# A nanobody meets ferrous iron transport protein A

The starting design is a 120-residue nanobody that rests all three of its binding loops, the CDRs, against ferrous iron transport protein A from Streptomyces. Every structure and every shift in binding here comes from computation, not measurement.

Target: MEPVRKKDIHMTIRYYLSFSMDPLMPREGEGDFNFFALGDGEINSTGGTVVRLDPGQQGSLDVCTSDTRYVRRLEVAELTPGTQLCVVNKGNVGLIEIRALPDPKAPSSYLTFDATIWRQAIRSQ

Starting nanobody: QVQLQESGGGLVQPGGSLRLSCTASESLYKRALMGWYRQISGKERELVARISVGFLWTDYSDSVKGRFTITRDNTKNTVYLQMNSLKRGDTAVYYCNALIYEDYKFVDIWGQGTQVTVSS

Structure prediction before any mutation:
């Protein structure tokens, strides 16, 4: 199973990344990996789950599918550059590496990240 | 108990102005995207304006851009909608909205609505 990879994705408020669509690019709305201006900033996965990996922990399909710390949402304040996240939604597994955080004081502000997506990984065994 | 309290609204002539207010409970305000929607008679509820409480970000429908302004006062957990240059087509029930993420999905929490009527 070969993942889909894309580096240096810039995603602004009210955009999401769909793990199953081509091209792999942010779109306005909600889906597999969302960045929303709820409170002081929130990331979540509609119908799915997220986990923040430990500092220095390297994500992989095995790590993402074996982790039990999944939560419904994370606040942007919980992230730093280099943070790795696993996202599981509709059988797809995404590894997200945070490159840059949005600036709440800027008129245009982006969550910047790299993505590695294993499609239908959980149901494909 | 009551998570959103709206005030304002009423009858105004075309070209007039009104200001709506919506106060949320502290626990709701701190986690929400706040905004205003309206329901014109016979139509579905539609976005008017939304405002981030944490970011410099607002969103307006095309039909109100340049005429309506959404603002916030985070010390009072309150958002305001200043409606200027009102037109008969702005006649609607206006609802305060708080959008949150709860239990794996986005959830809308609605105020009771306030009638705005633009008529000569």

Numbering runs sequentially along each chain, without an antibody scheme. The nanobody's Ala32 (CDR1) and Gly54 (CDR2) form backbone hydrogen bonds with target Gly39. Its Phe55 nestles among target residues including Ile13 and Pro104, while CDR3's Leu99 and Phe106 cover target Phe36 and Leu38. Each variant is built from the best design so far, the incumbent, and compared with it.

## Aromatic contacts and a salt bridge

Q: Y101W: good idea or bad idea for binding?

A: Bad idea; predicted binding drops. CDR3's Tyr101 lies against target Asn44, Arg72 and Arg73 and hydrogen-bonds to the backbone of target Ser45. Tryptophan reaches target Thr46 and bonds to the Arg72 backbone instead. The larger ring may fit this polar patch less comfortably.

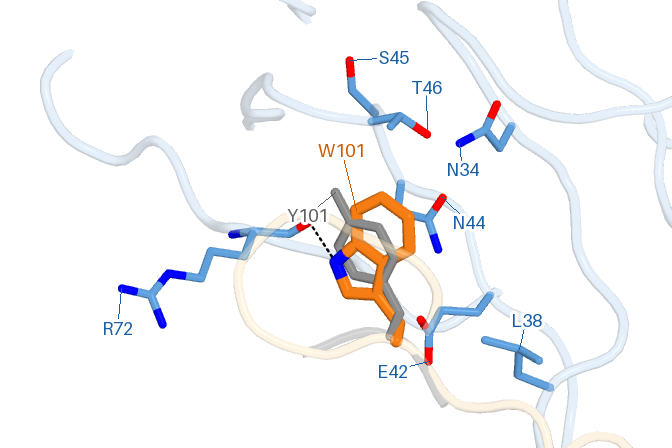
Y101W, with the old side chain gray, the new one orange and target residues, including Asn44, Ser45 and Arg72, blue. These views use one predicted model apiece and draw its polar contacts as dashes; the text counts only contacts that most of the models share.

Q: Would swapping the incumbent for the F55L, Y104G variant improve our hit?

A: No, it is a large predicted setback. The nanobody's Phe55 had a broad footprint, and its Tyr104 lay along target Gly47, Gly48 and Arg72, with a backbone bond to Gly47. The variant cannot be placed reliably. Glycine removes a ring and may loosen CDR3, but this pair alone cannot assign blame.

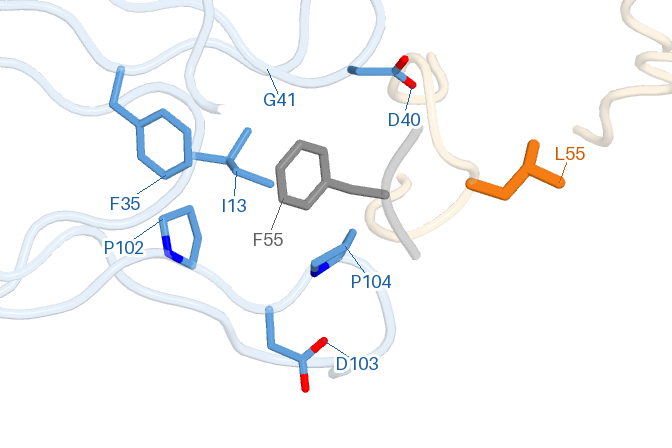
F55L overlaid on the earlier pose, near target Ile13, Phe35 and Pro104.

Q: What do L33D and D59Y together mean for target engagement?

A: Probably much weaker engagement, and no dependable binding position emerges. CDR2's Asp59 formed a salt bridge with target Arg14, which neutral tyrosine cannot replace. CDR1's Leu33 only grazed target Ala37 and Leu38, but aspartate would bring a charge near those greasy side chains. Either could hurt.

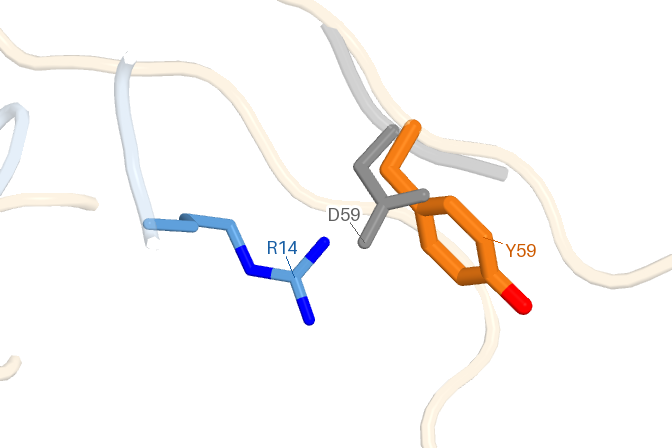
D59Y overlaid on the earlier pose, beside target Arg14.

Q: Would you expect F55N with F106M to destabilise the complex?

A: Yes, it is likely destabilised severely, and its geometry becomes uncertain. The nanobody gives up two rings: Phe55 by target Ile13 and Pro104, and Phe106 over target Glu30, Phe36 and Leu38. Polar asparagine and flexible methionine may cover these largely nonpolar surfaces poorly.

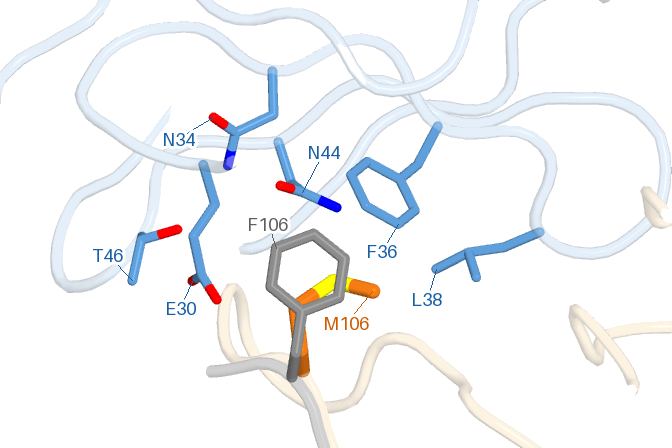
F106M overlaid on the earlier pose, near target Glu30, Phe36 and Leu38.

Q: Would you expect K30R with Y101F to help the nanobody engage?

A: Yes, it should help, and this variant becomes the incumbent. In CDR1, Arg30 just brushes target Gly39 and Asp40, as lysine did. Lacking tyrosine's hydroxyl, Phe101 loses the bond to target Ser45 and settles against target Asn44 and Thr46. The nanobody's Leu33 also gains contact with target Phe36. Better seating may outweigh the lost bond, though neither change is tested alone.

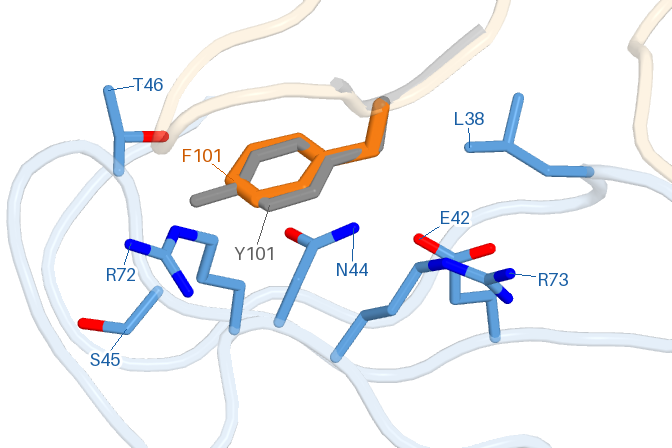
Y101F among target Asn44, Ser45, Thr46 and Arg72.

## Around the target's Gly39 loop

Q: R31K plus I100F: good or bad for binding?

A: Bad; predicted binding falls sharply, leaving no trustworthy arrangement. The nanobody's Arg31 sat near target Arg73, and lysine keeps that like charge. Its Ile100 scarcely reached target Leu38. Such marginal contacts do not explain the loss.

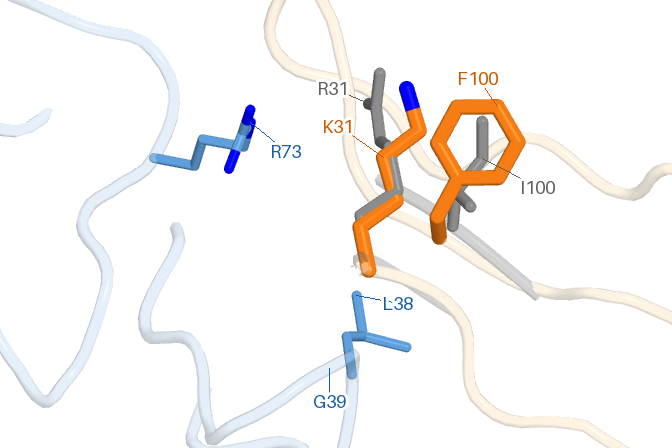
R31K and I100F overlaid on the earlier pose, with target Leu38, Gly39 and Arg73.

Q: Would trading the incumbent for the G54I, I100L variant be an improvement?

A: No, a predicted setback. At nanobody position 54, isoleucine touches target Asp40 and Pro104 but loses glycine's backbone bond to target Gly39, which gains a bond to the nanobody's Arg31. CDR3's Leu100 still only skims target Leu38. Glycine may suit this close approach best, though either change could be responsible.

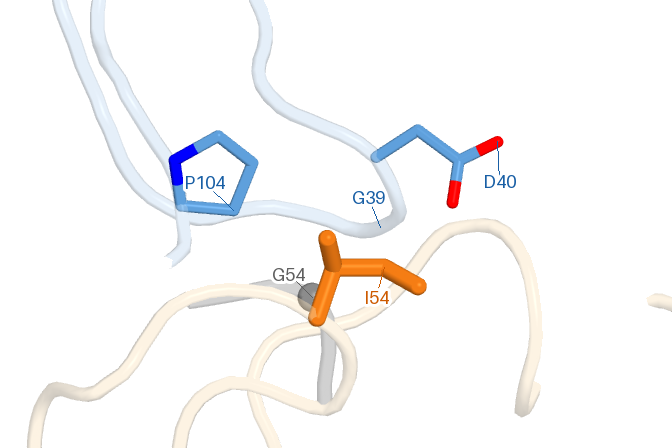
G54I beside target Gly39, Asp40 and Pro104.

Q: What is your prediction for engagement with F55L and L99V?

A: Probably far weaker, with no reliable fit to inspect. Both changes shrink hydrophobic side chains, one facing target Ile13 and Pro104, the other target Phe36 and Leu38. Shorter valine might fail to reach the latter pair, but the two effects are entangled here.

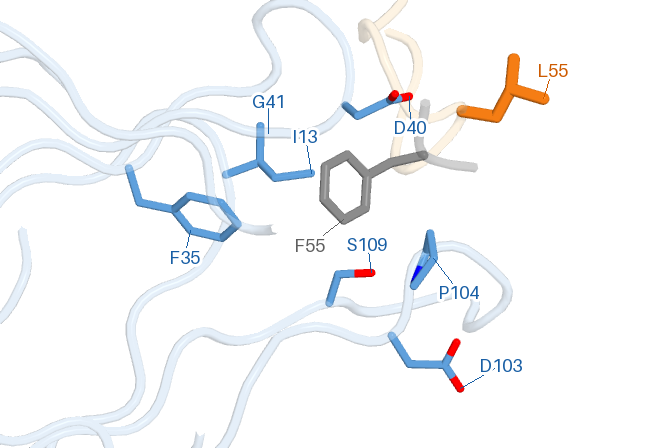
F55L overlaid on the earlier pose, among target Ile13, Phe35, Asp40 and Pro104.

Q: Should S52T with G54R destabilise the complex?

A: Yes, it is likely much less stable, even though CDR2's new Arg54 forms a salt bridge with target Asp40. The nanobody's Ser52 hardly met target Ala37, whereas Thr52 presses against it, as Phe55 now does. The backbone bond from position 54 disappears, the nanobody's Leu33 loses target Phe36 and Ala37, and its Phe55 loses target Phe35. Added bulk may lever the surfaces out of register.

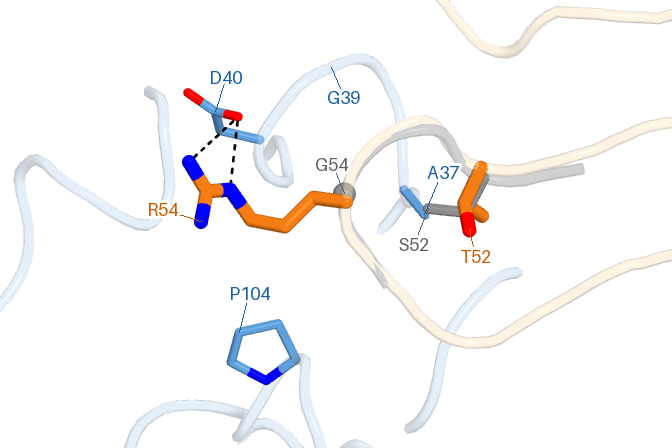
G54R and S52T with target Ala37, Gly39, Asp40 and Pro104.

Q: Should S52T with D103Y help engagement?

A: No, it should hinder it badly. CDR3 position 103 only grazes target Arg72 with either side chain. The nanobody's Thr52 and Phe55 again meet target Ala37, while its Leu33 and Phe55 lose target Phe36 and Phe35, respectively. The repeated pattern suggests crowding by threonine's extra methyl group, without isolating it.

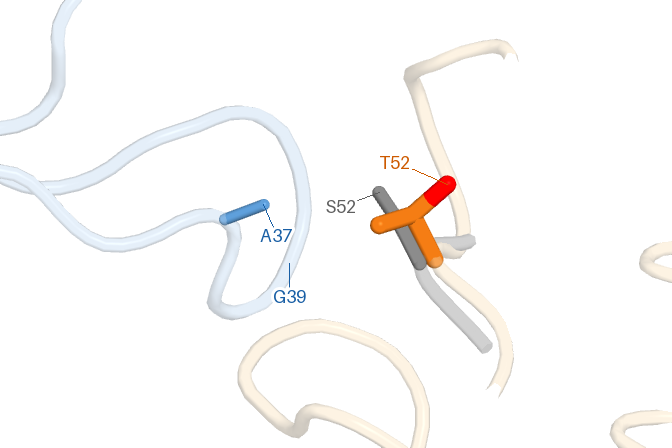
S52T beside target Ala37 and Gly39.

Q: V53I plus D108N: good idea or bad?

A: Good idea; predicted affinity rises, and both changes join the incumbent. CDR2's Ile53 rests on target Gly39, as valine did, while CDR3 position 108 has no lasting target contact before or after. The nanobody's Gly54 even loses its bond to target Gly39 in this model. The contacts leave the gain unexplained.

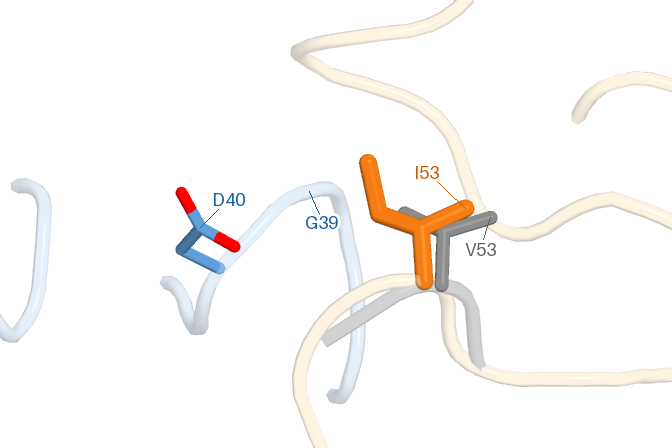
V53I next to target Gly39 and Asp40.

## The hydrophobic patches at target Ile13 and Phe36

Q: Would replacing the incumbent with the F55H, L99F variant improve our hit?

A: No, a major setback is predicted, with no settled binding mode. Histidine offers a more polar ring to target Ile13 and Pro104, while phenylalanine may be too bulky where the nanobody's Leu99 met target Phe36 and Leu38.

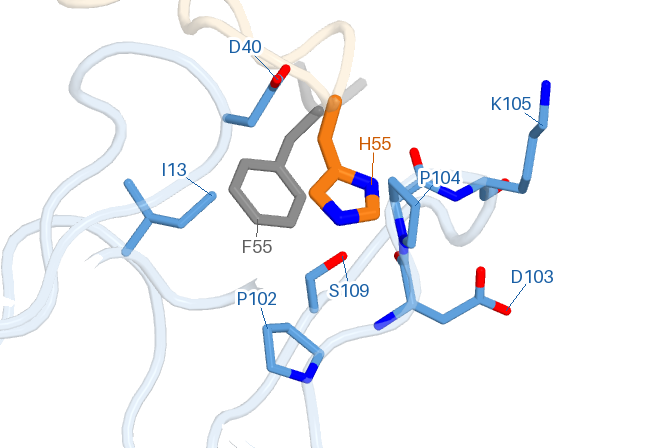
F55H overlaid on the earlier pose, near target Ile13, Asp40 and Pro104.

Q: How will S52E with L99G affect engagement?

A: It probably weakens greatly, and the nanobody's placement becomes unclear. Glutamate puts a long, charged side chain where serine just cleared target Ala37 and Gly39. Glycine strips away the side chain that covered target Phe36 and Leu38. Both are plausible costs.

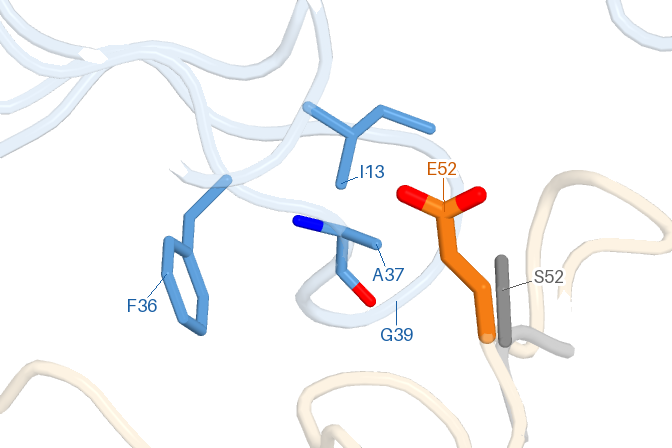
S52E overlaid on the earlier pose, with target Ile13, Phe36, Ala37 and Gly39.

Q: Would you expect F55L alone to destabilise the complex?

A: No, the complex is likely stabilised, making this the new incumbent. Leucine keeps target Ile13, Asp40, Gly41 and Pro104 while releasing target Phe35, Pro102, Asp103 and Ser109. The nanobody's Trp57 gains target Ala37, so a smaller hydrophobe may let CDR2 settle better. This casts suspicion on the earlier partners of F55L, Y104G and L99V, although those variants had different backgrounds.

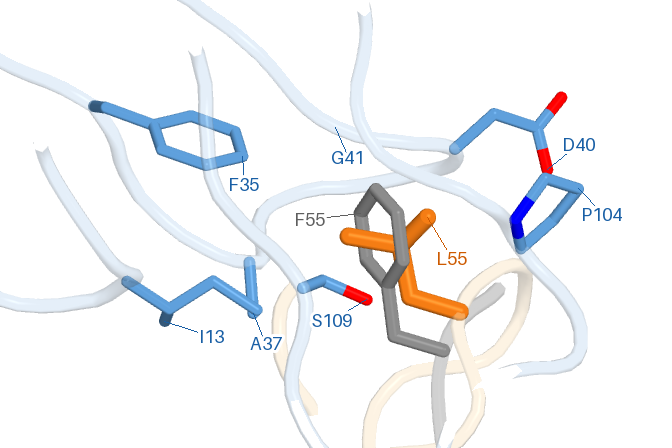
F55L among target Ile13, Ala37, Asp40, Gly41 and Pro104.

Q: Would you expect L33E with D103N to help engagement?

A: No, it should hinder it severely, and no convincing complex emerges. The nanobody's Leu33 now lies against target Phe36, Ala37 and Leu38, where burying glutamate would probably be costly. Its Asp103 only brushed target Arg72, making L33E the likelier, though unproven, cause.

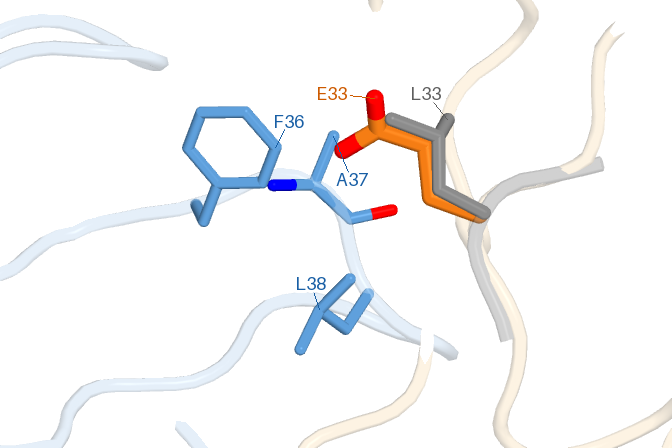
L33E overlaid on the earlier pose, against target Phe36, Ala37 and Leu38.

## The whole interface

The best design carries K30R, V53I, F55L, Y101F and D108N. It is predicted to bind far better than the start, with a confidently modelled interface.

Final nanobody: QVQLQESGGGLVQPGGSLRLSCTASESLYRRALMGWYRQISGKERELVARISIGLLWTDYSDSVKGRFTITRDNTKNTVYLQMNSLKRGDTAVYYCNALIFEDYKFVNIWGQGTQVTVSS

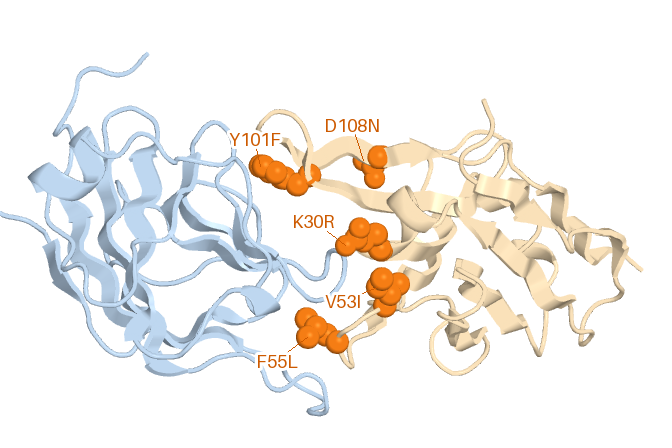
The final complex, with the target pale blue, the nanobody pale orange and side chains that differ from the start as orange spheres.

The predictions favor a binder that covers target Phe36 and Leu38 with hydrophobic side chains, here Leu33, Leu99 and Phe106. Around target Ile13, they favor the binder's Trp57 alongside a medium-sized hydrophobe, Leu55. Its Phe101 suits target Asn44 and Thr46, and its Ile53 suits target Gly39, though each arrived with another change.

Backbone hydrogen bonds align these surfaces in the final model: binder Ala32 and, once again, Gly54 to target Gly39, binder Leu56 to target Pro104, and binder Tyr104 to target Gly47. The binder's acidic Asp59 pairs with target Arg14.

Although most of the evidence comes from paired changes, the predictions favor keeping binder positions 52 and 54 small and retaining Asp59 and Tyr104. They disfavor acids at 33, polar residues at 55, a larger or smaller side chain at 99, and tryptophan at 101.